The target is a DUF1918 domain-containing protein from Streptomycetaceae: MYREGDYVEPVDEKVRAVRHPGQILMAQPLPTGLRLTVQPFDGGLMWAMPSDSVRRAQPPPTPNP

Our starting binder is a nanobody: EVQLLESGGGEVQPGGSLRLSCAASGFTLSNYIMSWYRQAPGKQREWVSIINRYGSTDYAESVKGRFTISRDNAKNTLYLQMSSLRAEDTAVYYCARIGFRYRGGRRTKPYRYWGQGTLVTVKP

Structure prediction before any mutation:
């Protein structure tokens, strides 16, 4: 089950080329799951996908303070 | 001190429009992920819209196409333009600053710094 703060990336490798791994900011309920809004770790544009189209990603390195 | 001050709420007829403002002080608004939430009587606070530091936006499905989040960096102010308002949009609207914290070298659940809210009433 996905929740805010989890690390995710798209399961499809072609989609991953554009929608980079990131952290879930919002998990909005759908009839068949969740719609996840993700902030990529490398910054830039957020992306959104159904929860059945993502997989867990490796956590990012700790940033400097 | 950090403050978020919402304004612009009021009564409107169905189909009407309002623009909410959230004046930020004590920090530079454009350096943060900012969001709008709302809370109807007897319901839990729900997410409405979000804008990141690069201007990327997203919306709850229930408001998509009717609401627009934006900001004016010179005025350090976040906006929510609401149109085609419906009775179910009646709620107290809150802006929030979203922050991240780290625990054991991991980024944890995002936290929110809330404004005080502004009431929007759409007449039945």
């Amino acid at each position: 089950m996905y929740r805010e703060g989890d690390y995710v990336e798209p399961v499809d490798e072609k989609v991953r080329a554009v929608r980079h791994p990131g952290q879930i900011l919002m998990a909005q309920p759908l009839p068949t799951g969740l719609r996840l809004t993700v902030q990529p770790f490398d910054g830039g544009l957020m992306w959104a996908m159904p929860s059945d189209s993502v997989r867990r990603a490796q956590p990012p390195p700790t940033p400097n303070p | 001190e950090v403050q978020l001050l919402e304004s612009g709420g009021g009564e409107v007829q169905p189909g009407g429009s309002l623009r909410l403002s959230c004046a930020a002080s004590g920090f530079t608004l454009s350096n943060y992920i900012m969001s709008w939430y709302r809370q109807a009587p007897g319901k839990q606070r729900e997410w409405v819209s979000i804008i990141n530091r690069y201007g990327s936006t997203d919306y709850a499905e229930s408001v998509k196409g009717r609401f627009t989040i934006s900001r004016d960096n010179a005025k350090n102010t976040l906006y929510l333009q609401m149109s085609s308002l419906r009775a179910e949009d009646t709620a107290v609207y809150y802006c929030a600053r979203i922050g991240f914290r780290y625990r054991g070298g991991r980024r944890t659940k995002p936290y929110r710094y809330w404004g005080q809210g502004t009431l929007v009433t759409v007449k039945p």

Let's look at the site, numbering each chain sequentially rather than by antibody convention. The binder's CDR2 lies against the target's Gly43–Met46 loop and neighboring strands, which offer nonpolar Leu25 and polar Arg35, Thr37 and Gln39. CDR3 reaches the target's Glu4, Tyr7, Gln23 and proline-rich tail.

Every structure and outcome you'll meet is computed, not measured. Each trial mutates the best design so far, which we'll call the template.

## Trial 1

We begin with Ser56Asn/Phe100Pro/Pro110Ile, which is predicted to bind worse. Binder position 56 loses its hydrogen bond to the target's Met46 backbone, and neighboring Asn52 loses its bond to target Gly44. Positions 100 and 110 also let go of target Leu25. Any of these losses could matter.

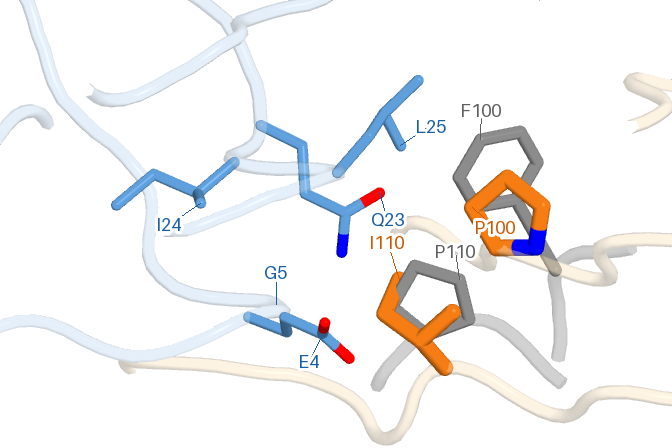
Pro110Ile and Phe100Pro, with old side chains gray, new ones orange, and target residues, including Glu4, Gln23 and Leu25, blue. These views use one predicted model apiece and draw its polar contacts as dashes; the text counts only contacts that most of the models share.

## Trial 2

Tyr54Met/Phe100Leu comes out level in the prediction. Methionine keeps contact with target Gly44 but not Gly43, while leucine stays against target Leu25 and trades Gln23 for Gln39. These nonpolar side chains seem adequate substitutes for the rings, but we keep the template.

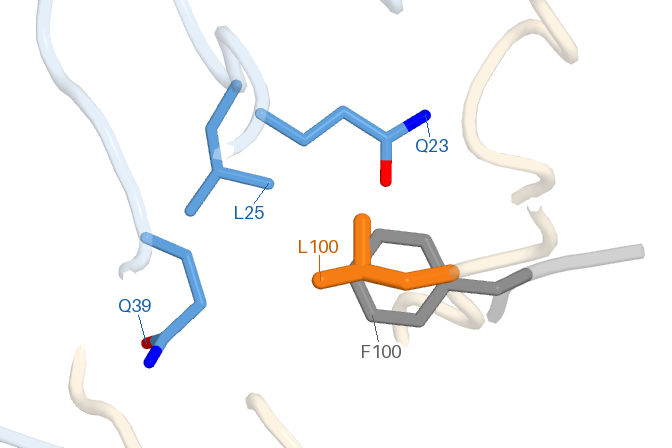
Phe100Leu beside target Gln23, Leu25 and Gln39.

## Trial 3

Asn52Phe/Gly105Pro is expected to hurt badly, and no reliable complex emerges. In the template, Asn52 hydrogen-bonds to the target's Gln39 and Gly44 backbone, which a phenyl ring cannot do. Proline may also disturb the backbone bond from position 105 to target Thr62.

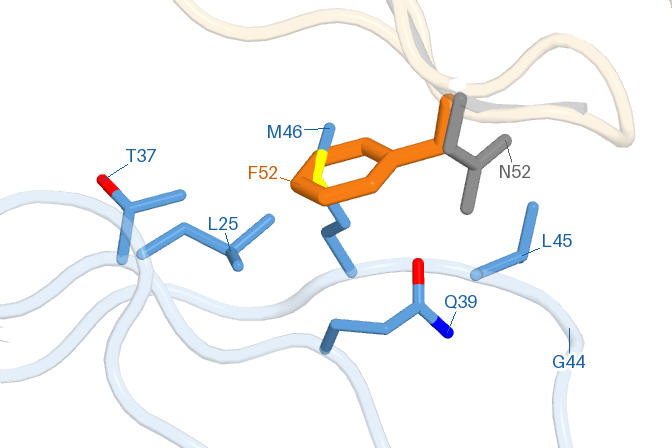
Asn52Phe laid onto the template's pose, near target Gln39, Gly44 and Met46.

## Trial 4

With Tyr54His/Ser56Leu/Arg112Met, predicted binding is far worse. The nanobody's placement is uncertain, so we reason from the old contacts. Leucine puts bulk where serine meets the target's Met46 backbone, methionine cannot keep the salt bridge to target Glu4, and histidine alters the ring resting on target Gly43 and Gly44.

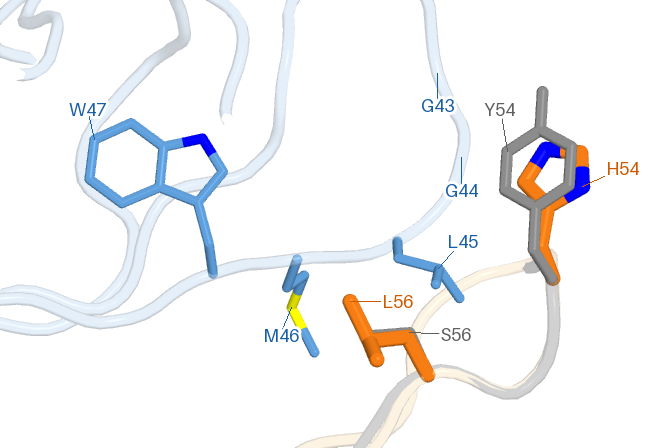
Tyr54His and Ser56Leu laid onto the template's pose, along target Gly43 through Trp47.

## Trial 5

Arg107Pro/Pro110Ile comes out behind in the prediction. Pro107 keeps the backbone hydrogen bond to target Tyr7 but stops packing against it, and Ile110 holds target Leu25 while leaving Glu4. Between them, binder Thr108 loses its backbone bond to target Gln23, suggesting a shifted loop.

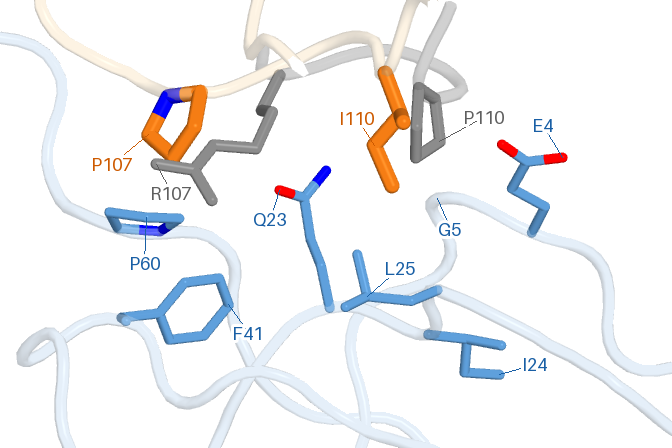
Arg107Pro and Pro110Ile with target Glu4, Gln23, Leu25 and Pro60.

## Trial 6

Next is Asn52Asp/Lys109Arg/Arg112Pro, predicted to bind much worse, with no trustworthy arrangement to inspect. Aspartate resembles asparagine in shape, but cannot donate a hydrogen bond to the target's Gly44 backbone. The other mutations both change partners of target Glu4, with proline removing the salt-bridging charge.

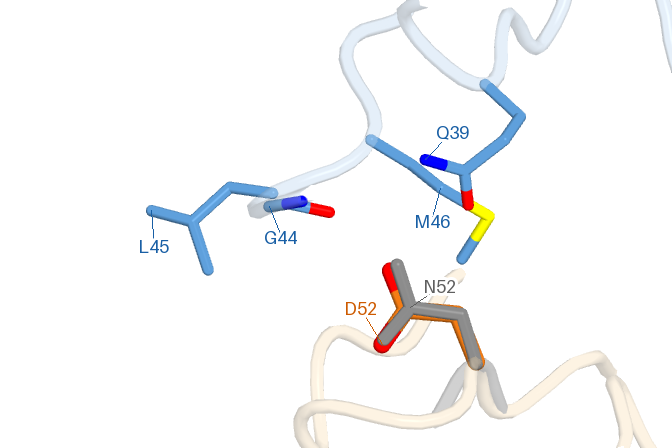
Asn52Asp laid onto the template's pose, beside target Gln39, Gly44 and Met46.

## Trial 7

Thr57Leu/Tyr59Glu/Arg112His is expected to hurt. Binder positions 57 and 59 only graze the target, before and after. The clearer change is at 112, where the shorter, mostly neutral histidine makes no lasting contact. Losing the salt bridge to target Glu4 is a plausible cause, though it isn't isolated.

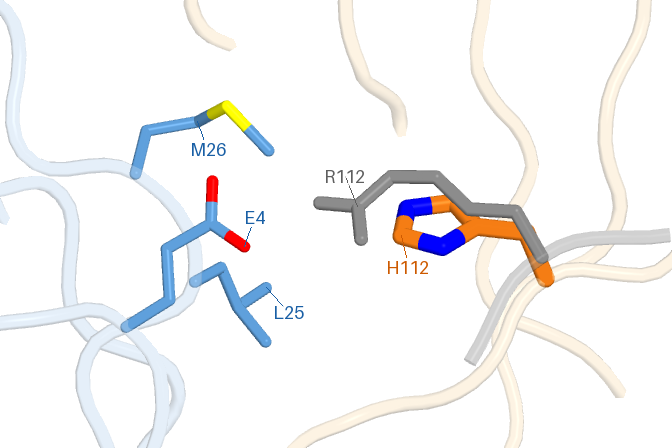
Arg112His with target Glu4, Leu25 and Met26.

## Trial 8

Ser56Tyr/Thr57Tyr falls far behind in the prediction, which cannot place the binder reliably. Thr57 hardly meets the target, whereas Ser56 nestles against its Leu45 and bonds to its Met46 backbone. A large ring may not fit there.

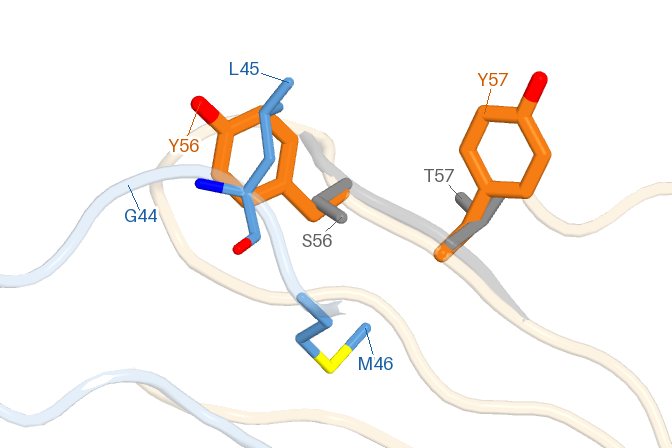
Ser56Tyr and Thr57Tyr laid onto the template's pose, by target Gly44, Leu45 and Met46.

## Trial 9

A single mutation, Tyr102Trp, is predicted to bind worse. Tryptophan rests on target Pro63 just as tyrosine does, so the larger ring finds no new partner. Meanwhile, binder Arg107 comes away from target Gln23, hinting at an indirect cost along CDR3.

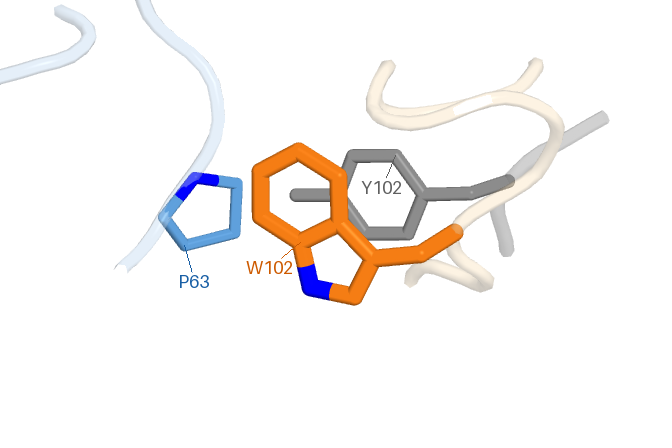
Tyr102Trp beside target Pro63.

## Trial 10

Ser56Met/Tyr59Asn is expected to hurt greatly, and the complex is left poorly defined. Binder Tyr59 only brushes target Gln28 and Arg35, so suspicion falls more on the long methionine replacing a compact serine against the target's loop.

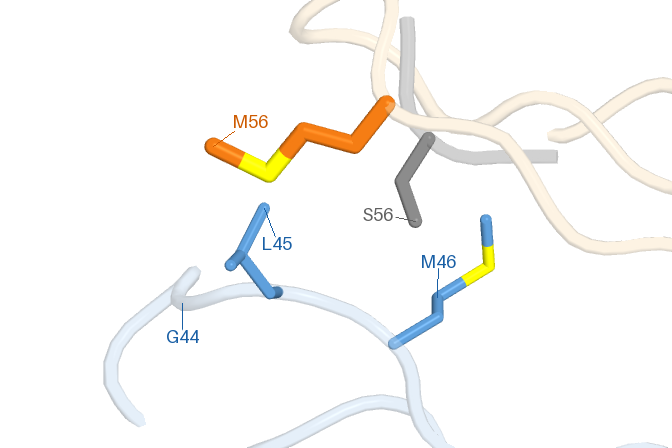
Ser56Met with target Gly44, Leu45 and Met46.

## Trial 11

On its own, Asp58Met comes out far behind in the prediction, with no dependable binding geometry. Aspartate forms a salt bridge with target Arg35 and a hydrogen bond to target Thr37. Uncharged, nonpolar methionine is suited to neither. Because nothing else is mutated, we can reasonably infer that Asp58 anchors the interface.

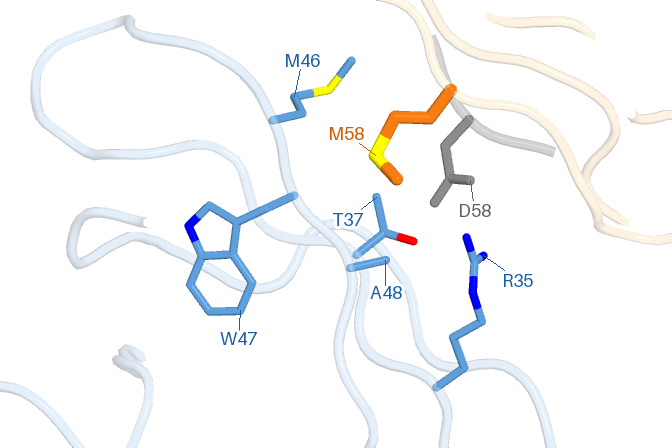
Asp58Met near target Arg35, Thr37 and Met46.

## Trial 12

Tyr59Trp/Tyr102Ile is predicted to bind better and becomes the template. The direct contacts don't explain why: position 59 still skims target Gln28 and Arg35, and 102 still meets target Pro63. Nearby, binder Glu61 gains packing against target Leu30, and binder Lys64 no longer sits close to the target's like-charged Arg35, which may ease repulsion.

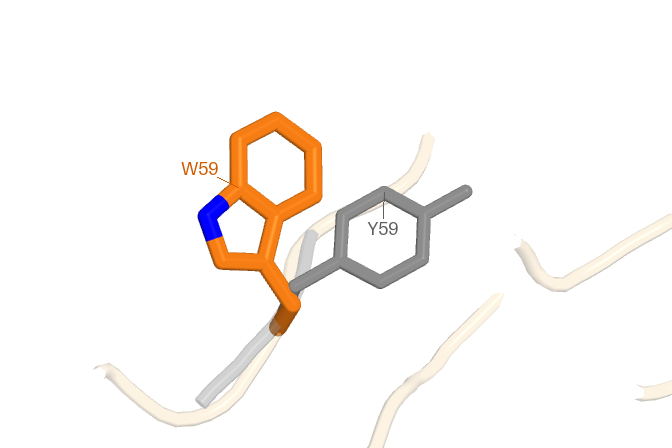
Tyr59Trp, with no target residue close enough to be drawn.

## Trial 13

Tyr54Ile is expected to help, and we carry it forward. Where tyrosine covers target Gly43 and Gly44, isoleucine contacts Gly44 and Leu45. Its branched hydrocarbon probably finds a better nonpolar partner in leucine than in glycine, which has no side chain to offer. Binder Ile33 also picks up contact with target Gln39.

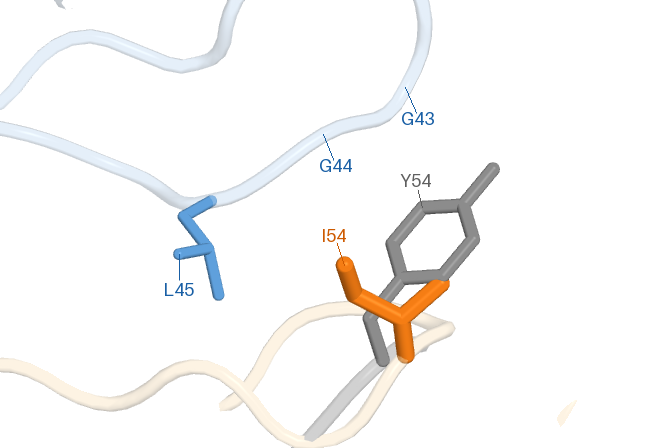
Tyr54Ile beside target Gly43, Gly44 and Leu45.

## Trial 14

For Asn52Trp/Ser56Met, the prediction is much worse binding, without a credible complex. Both original side chains are small, polar and hydrogen-bonded to the target's backbone, at Gly44 and Met46 respectively. Their replacements probably sacrifice those bonds and crowd the loop.

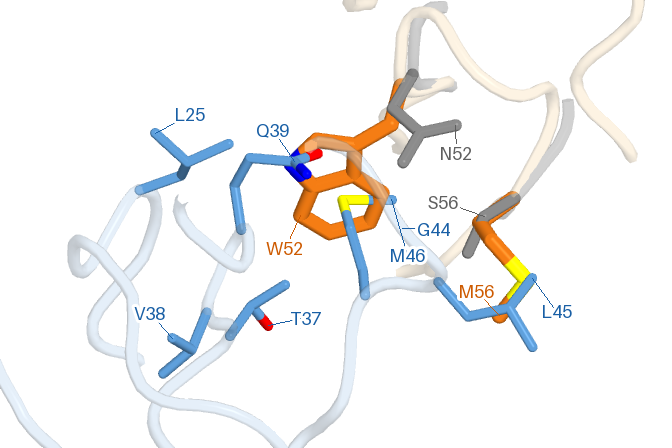
Asn52Trp and Ser56Met laid onto the template's pose, near target Gln39, Gly44, Leu45 and Met46.

## Trial 15

Phe100Thr/Ile102Tyr/Thr108Ala comes out ahead in the prediction, and all three mutations enter the template. Position 100, by now peripheral, stays so. Ile102 has only a glancing contact with target Pro63 at this stage, but the restored tyrosine settles against target Gln23, Phe41 and Pro59. Ala108 keeps the backbone bond to target Gln23 and adds others to Gly5 and Tyr7.

Notice how the rest of CDR3 changes partners. The backbones of binder Arg103 and Arg106 now bond to target Tyr7 in place of Arg107, and binder Gly105 bonds to target Gln58. The loop appears to reseat itself, and we can't credit any one mutation.

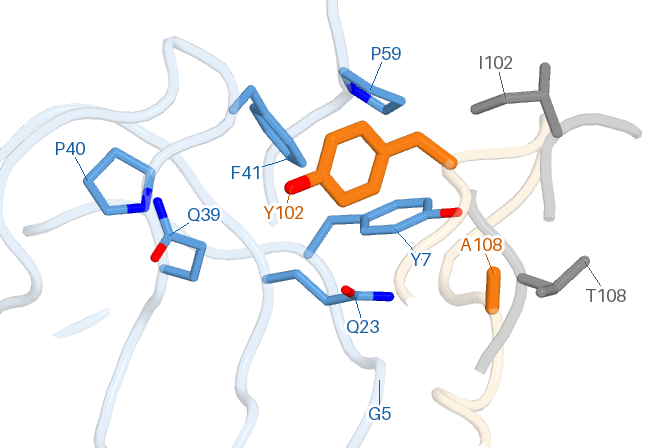
Ile102Tyr and Thr108Ala, with the old binder laid onto the new pose, among target Gly5, Tyr7, Gln23, Phe41 and Pro59.

## Trial 16

Ser56Trp/Gly105Gln/Arg107Asp is predicted to bind far worse, and its position on the target is unresolved. In the template, Arg107 forms a salt bridge with target Asp6, which aspartate would tend to repel. Tryptophan may crowd the target's Leu45 and Met46, while glutamine could restrict the backbone that meets target Gln58.

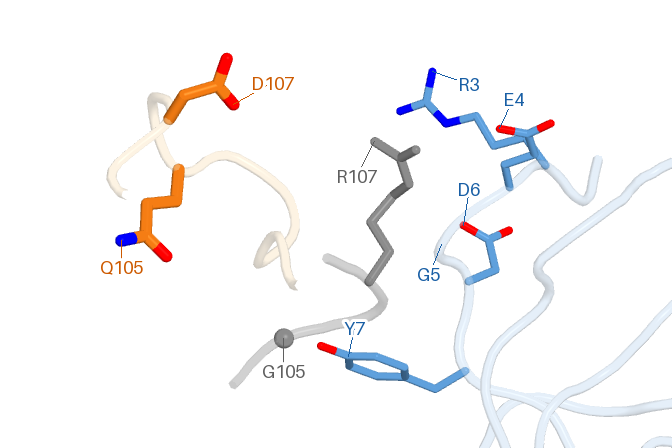
Arg107Asp and Gly105Gln laid onto the template's pose, with target Arg3 through Tyr7.

## Trial 17

Ile51Trp/Arg106Tyr lands far behind in the prediction, and the contacts don't account for it. Tyr106 keeps the backbone bond to target Tyr7 and even removes a positive charge near target Arg56. Position 51 loses only a faint touch on target Met46. Tryptophan might strain the nanobody's own packing, but that is speculation.

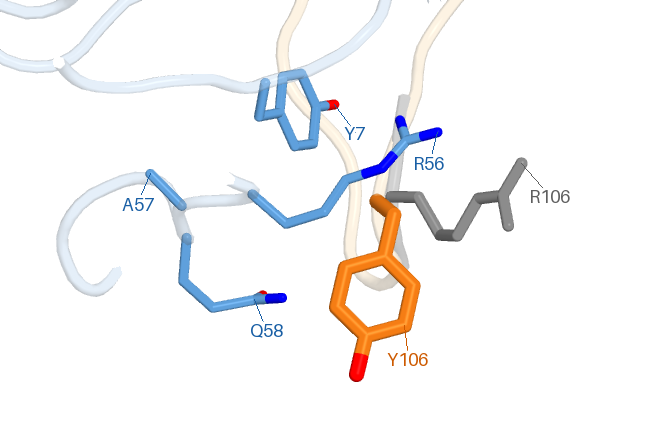
Arg106Tyr with target Tyr7, Arg56 and Gln58.

## What this target wants

The best design overall comes from trial 15 and is predicted to bind far better than the start, with a confidently modelled interface. It carries Tyr54Ile/Tyr59Trp/Phe100Thr/Thr108Ala, position 102 having returned to tyrosine.

Here is its sequence: EVQLLESGGGEVQPGGSLRLSCAASGFTLSNYIMSWYRQAPGKQREWVSIINRIGSTDWAESVKGRFTISRDNAKNTLYLQMSSLRAEDTAVYYCARIGTRYRGGRRAKPYRYWGQGTLVTVKP

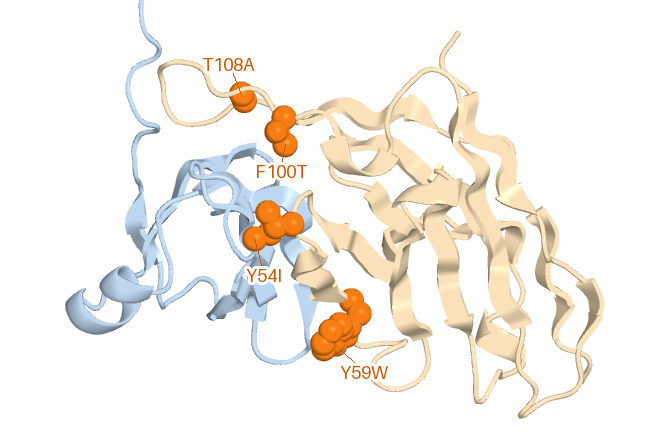
The whole final complex, with the target pale blue, the binder pale orange, and side chains that differ from the start as orange spheres.

In the binder's CDR2, the predictions favor compact polar side chains: Asp58 for target Arg35 and Thr37, Asn52 for target Gln39 and Gly44, and Ser56 for the target's Met46 backbone. Of these, only Asp58 is tested alone. Around them, the favored surface is nonpolar, with Ile54 against target Leu45, and the unchanged Ile33, Trp47 and Ile50 covering target Leu25, Met26 and Met46.

In CDR3, they favor a backbone that hydrogen-bonds to target Gly5, Tyr7 and Gln23, as it does with a small alanine at 108 and with Tyr102 against target Phe41 and Pro59. Positive side chains at 107 and 112 complement the target's Asp6 and Glu4.

The predictions argue against removing the charge at binder position 58 or putting tryptophan at 102. With less certainty, since the mutations come in groups, they also advise against replacing Asn52, enlarging Ser56, or giving up the arginines that face the target's acidic residues.